The target is the VirK protein from Phyllobacterium.

Target sequence: MLRILSTPILATALFSLIGSAKAATASQFDELHDRLLAGIPTVSVSHLDKCSQSAGKVPLATMPTGGFPIRDFMILPEPKPQIAYANQHLTVMPDGTPVLELVQYRITPNDVATITARRLSPTTYMQLSNPMIFECPLGAGLQFRPQTRNIPAIDGADK

Starting binder sequence: RRRRFFLLFFDDDDDFFFIPDDNLSKLLKIARNLAKSYLKENGSGKRVTIFIRFDDDDGFFIFS

All structures and binding outcomes here were predicted by computer rather than measured.

## Round 1: R4K

The binder mutation R4K was predicted to be neutral. In its loop, R4 formed a salt bridge with target D72 while lying against the like-charged target R71. Lysine kept the bridge and lost the R71 contact, so either cation seemed to serve. The starting design remained the parent sequence.

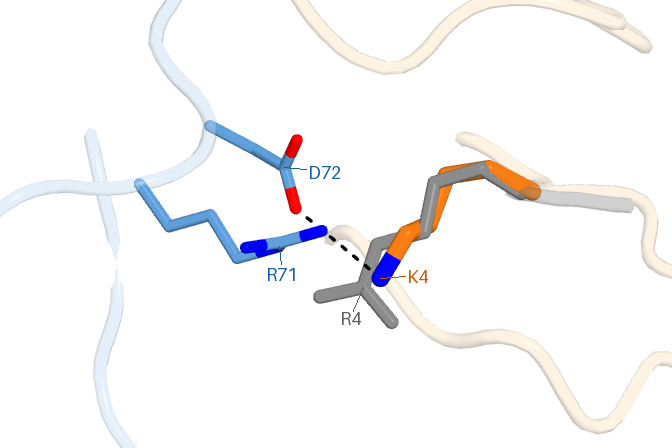
R4K beside target R71 and D72, with the old side chain in gray, the new one in orange and target residues in blue. In every panel, a dashed line is a polar contact in that particular model; the discussion ignores those that don't recur across predictions.

## Round 2: R4I/L8F/K26P

R4I/L8F/K26P gave a large predicted loss and was discarded. Binder R4 had paired with target D72, L8 had touched target M74, and K26 had engaged target Q88 and Y125. The variant could not be placed reliably. Proline in the helix and the missing charges were plausible causes, but their effects could not be separated.

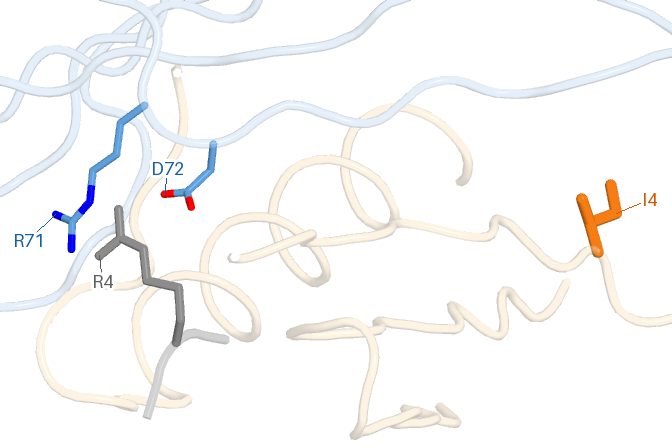
R4I near target R71 and D72, with the variant laid onto the earlier design's pose.

## Round 3: F18D

F18D was predicted to be strongly deleterious and was not kept. From the binder's second strand, F18 had nestled among target D72, F73, M74, A84 and Y85. With aspartate, no convincing binding mode emerged, probably because burying a charge in this largely nonpolar patch, beside an acidic residue, is costly.

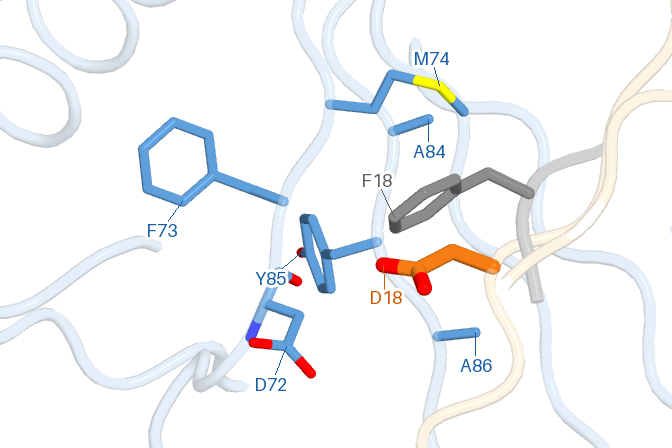
F18D among target D72, F73, M74, A84, Y85 and A86.

## Round 4: L34A

L34A left predicted binding essentially unchanged, and the parent sequence stood. The leucine had reached from the binder's helix to target R118 and Q127, whereas alanine made no lasting contact. Those interactions apparently contributed little.

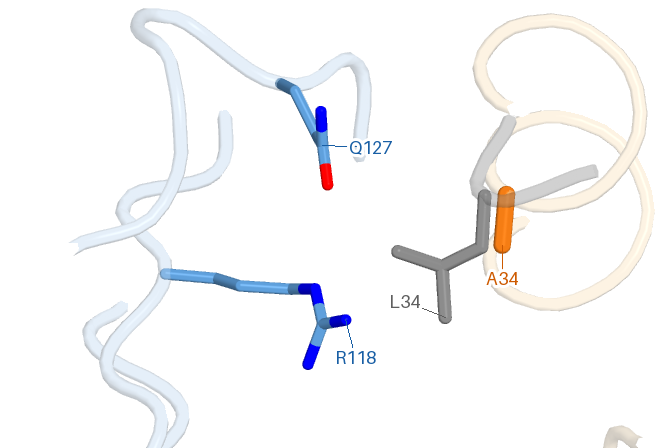
L34A with target R118 and Q127.

## Round 5: L8I/I19V/P20Y

The L8I/I19V/P20Y variant was predicted to bind more weakly and was set aside. Binder I8 still met target M74, and Y20 preserved the contact with target D72 and the backbone hydrogen bond to target Q88. The shorter V19, however, gave up target L102 and Q104 and only grazed Q88. Binder F6 and F18 also lost target D72, and binder L34 lost target R118. Reduced reach at position 19 may have contributed, though it was not tested alone.

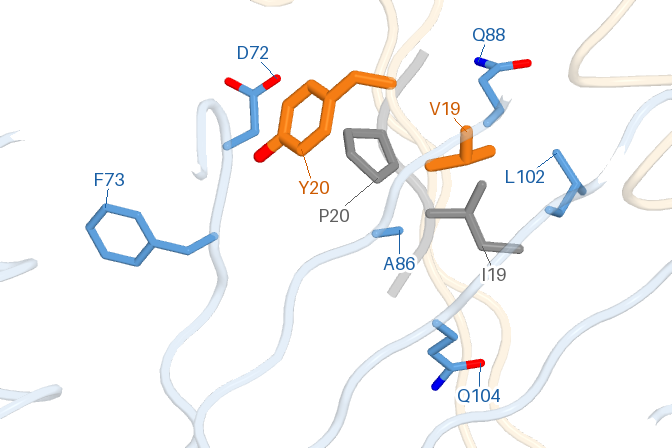
P20Y and I19V with target D72, F73, A86, Q88, L102 and Q104.

## Round 6: I19N

I19N produced a large predicted loss, so isoleucine stayed. This second-strand residue had rested against target L102 and Q104, and the variant had no dependable placement. Asparagine is similar in size but polar, which suggested that the site needed a hydrophobic side chain.

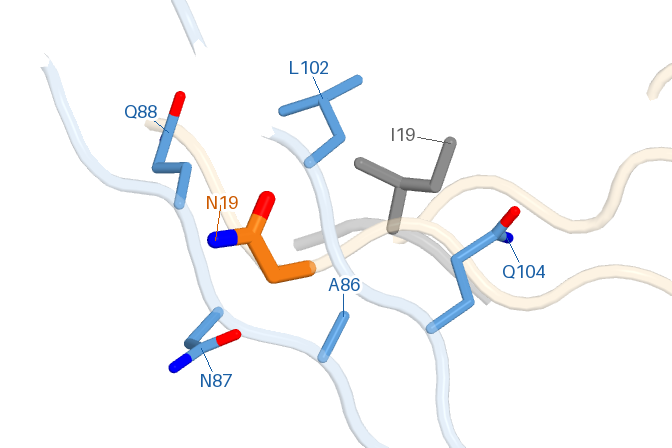
I19N with target A86, N87, Q88, L102 and Q104.

## Round 7: F18M

F18M was predicted to be neutral and was not adopted. Methionine retained target F73, M74 and A84 but not D72 or Y85. Elsewhere, binder D14 settled against target K80, and binder F16 lost target R106. A flexible nonpolar side chain seemed to cover enough of the patch to replace the ring.

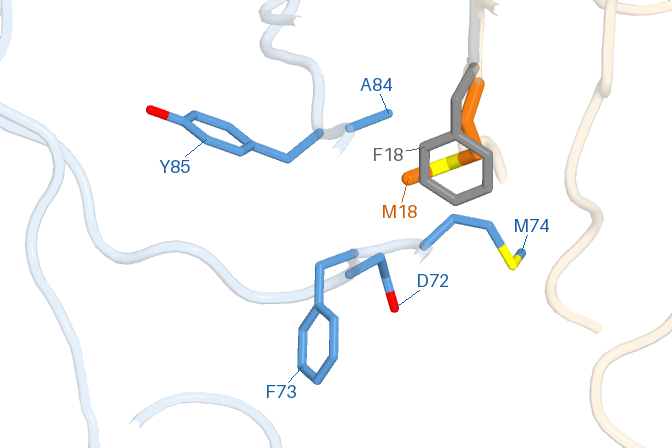
F18M with target D72, F73, M74, A84 and Y85.

## Round 8: K29Y

With K29Y, predicted binding hardly moved, and the parent sequence kept its lysine. Both side chains leaned from the binder's helix onto target Y125, suggesting that this contact did not depend on charge.

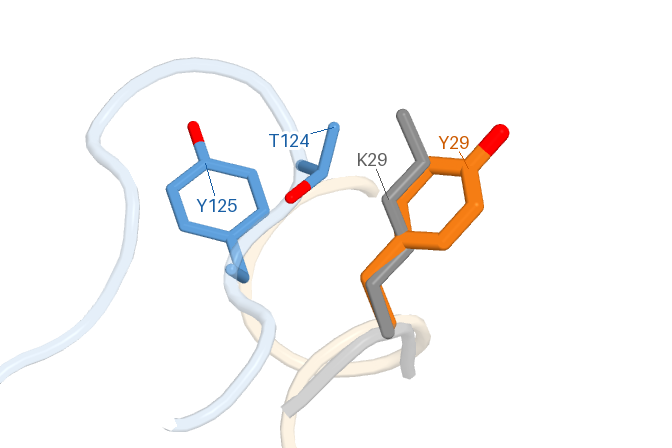
K29Y beside target T124 and Y125.

## Round 9: F16I

F16I was predicted to be beneficial and entered the parent sequence. The phenylalanine had contacted target M74, L76, A84 and R106. Isoleucine traded A84 for target Q82, to which it also made a backbone hydrogen bond. Nearby, binder D13 gained a backbone hydrogen bond to target K80, while binder D15 gained a salt bridge to K80 and lay against target R106. Beta-branched residues favor extended backbones, so isoleucine may have seated this end of the second strand more snugly.

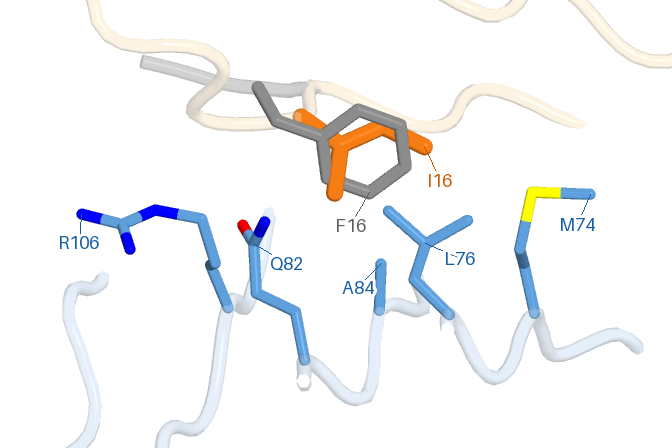
F16I with target M74, L76, Q82, A84 and R106.

## Round 10: S37I

S37I brought a predicted gain and was carried forward. On the binder's helix, serine's hydrogen bond to target Q127 gave way to van der Waals contact with the same residue. Binder I16 lost target M74, and binder F17 lost target T116. The contacts did not clearly explain the gain, although isoleucine may have buried more surface.

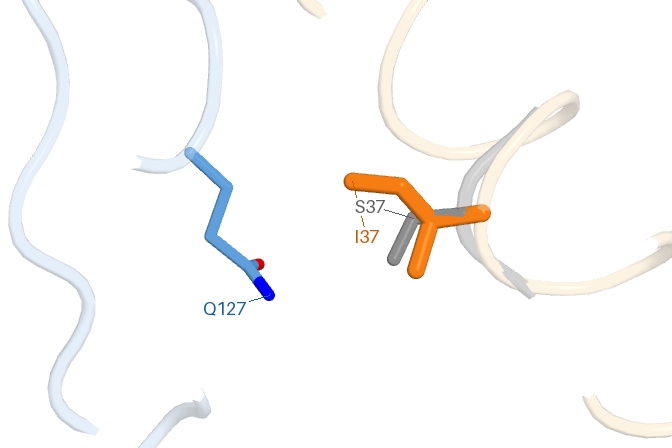
S37I beside target Q127.

## Round 11: F51K

The F51K variant was predicted to bind far more weakly and was dropped. Neither residue at this third-strand position touched the target consistently, yet binder D15 no longer lay against target R106, and binder I16 lost its backbone hydrogen bond to target Q82. The effect was presumably indirect, perhaps because lysine disturbed the binder's own hydrophobic packing.

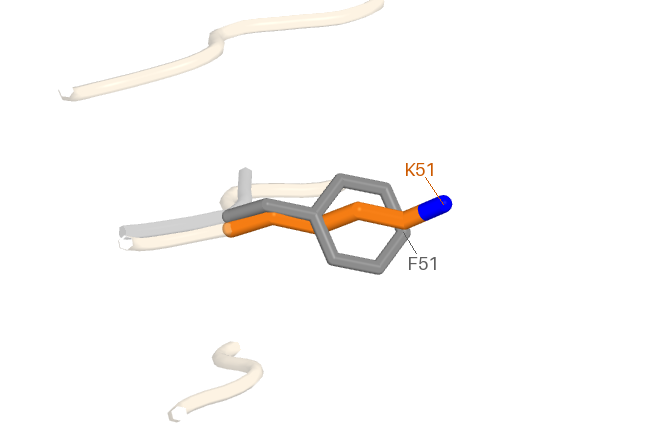
F51K, with no target residue close enough to be drawn.

## Round 12: F6K/I16H/N33V

F6K/I16H/N33V was predicted to be highly deleterious, leaving the parent sequence as it was. Binder F6 had touched target D72, and I16 had met target L76, Q82, A84 and R106. Binder N33 had hydrogen-bonded to the backbone of target T124 and Y125 and touched target M126. No reliable complex emerged. Lost nonpolar surface or valine's lack of a hydrogen-bonding side chain could have mattered, but no single mutation could be blamed.

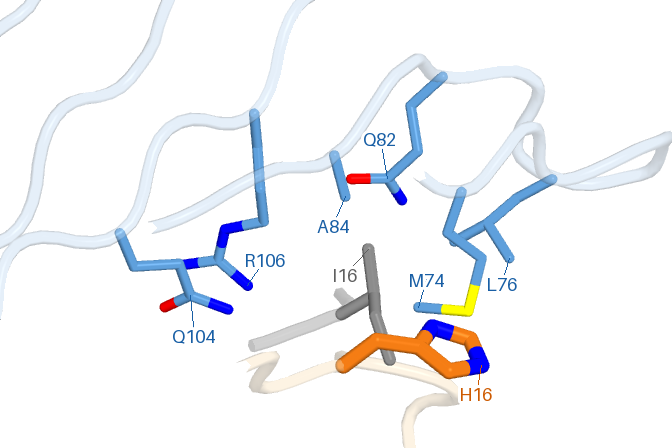
I16H with target M74, L76, Q82, A84, Q104 and R106.

## Round 13: F10Y/K26E/F61L

F10Y/K26E/F61L led to a large predicted loss and was rejected. Binder F10 had contacted target L76, and K26 had hydrogen-bonded to target Q88 while lying along target Y125. Binder F61, in the fourth strand, had no persistent target contact. The variant's placement was uncertain. As in round 2, a loss accompanied the replacement of K26, but other mutations clouded both results.

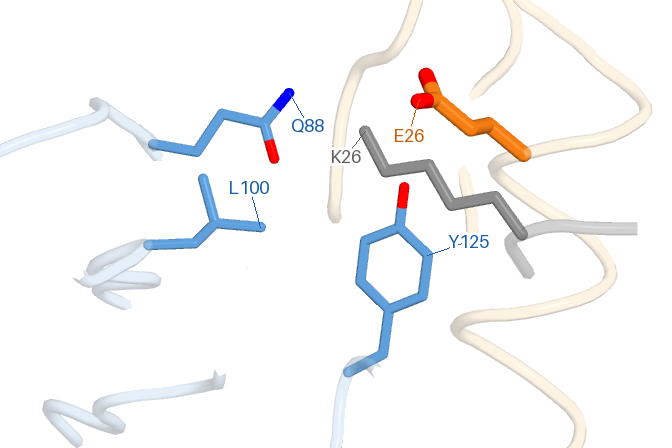
K26E with target Q88, L100 and Y125.

## Round 14: D14K

D14K was predicted to weaken binding greatly, and aspartate was retained. Early in the binder's second strand, D14 had made a backbone hydrogen bond to target Q82, whereas lysine merely brushed target K80 and R106. Binder D15 lost its salt bridge to K80 and its packing against R106, and binder F10 lost target L76. Repulsion from this basic patch was a likely cause.

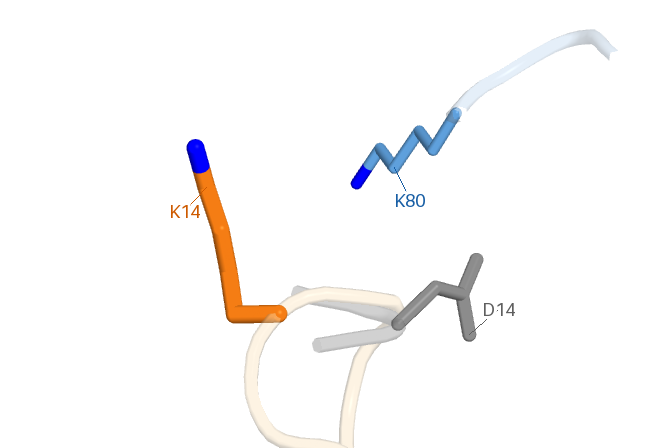
D14K near target K80.

## Round 15: I37S/S44P/F63Y

The I37S/S44P/F63Y variant was predicted to bind more tightly and became the parent sequence. Restoring binder S37 recovered the hydrogen bond to target Q127, and binder F17 regained target T116. Binder positions 44, in a loop, and 63, in the fourth strand, had no sustained target contact before or after. Since serine had fared worse than isoleucine in round 10, the contacts alone did not account for the gain.

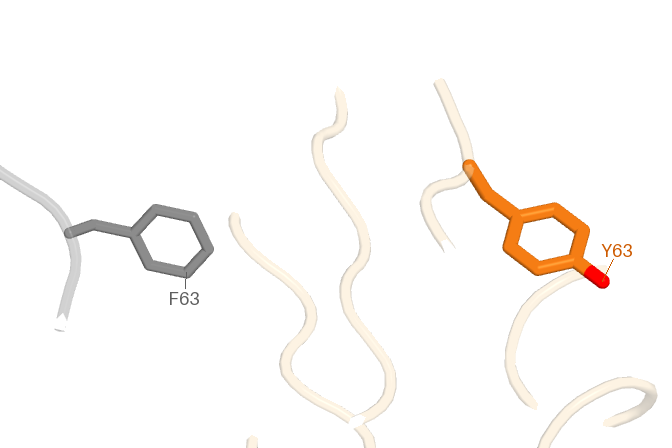
F63Y, with the old binder laid onto the new pose and no target residue near enough to draw.

## Round 16: Y63F

The reversion Y63F was predicted to be neutral, so tyrosine stayed. Neither ring engaged the target steadily, and the hydroxyl seemed unnecessary for the preceding gain. By elimination this pointed to S44P, which may have stiffened its loop, although it was never tried as a single mutation.

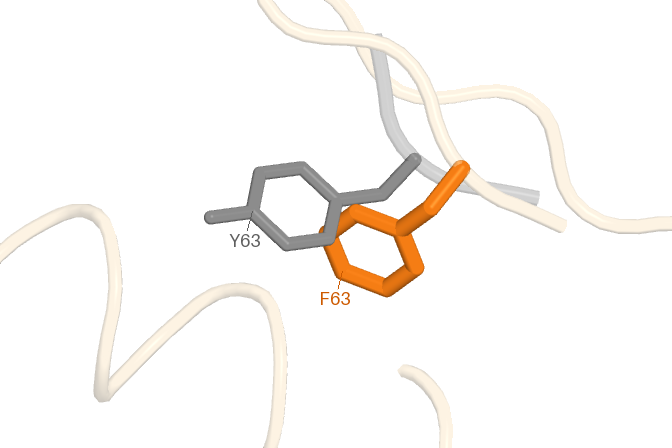
Y63F, with no target residue close enough to show.

## The final design and what the target favors

The best design was that of round 15, which carried F16I/S44P/F63Y and was predicted to bind far more tightly than the starting binder.

Final binder sequence: RRRRFFLLFFDDDDDIFFIPDDNLSKLLKIARNLAKSYLKENGPGKRVTIFIRFDDDDGFFIYS

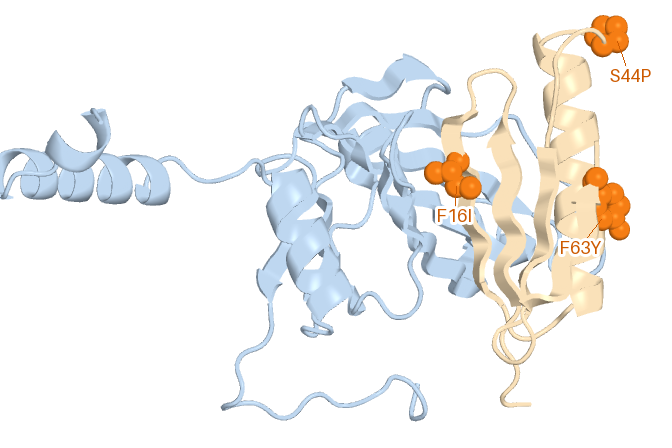
The whole final complex, with the target in pale blue, the binder in pale orange and the side chains that differ from the start as orange spheres.

The binder's second strand carried much of this confidently modelled interface, and the predictions favor nonpolar side chains along its middle. That means isoleucine over phenylalanine at 16, against target L76, Q82, A84 and R106; phenylalanine or methionine at 18, over target F73, M74 and A84; and isoleucine at 19, against target L102 and Q104. They also favor keeping binder D13 to D15 acidic near target K80 and R106, though only D14 was probed.

On the binder's helix, K26, I30 and N33 met the surface around target Y125 and seem worth preserving, although none was mutated alone. Binder positions 4, 29 and 34 tolerated the single substitutions tried, and position 37 could meet target Q127 with serine or isoleucine, the latter doing better in direct comparison. Away from the interface, the predictions favor phenylalanine at binder position 51 and probably proline at 44. They argue against an acid at 18, a polar residue at 19, and a positive charge at 14 or 51.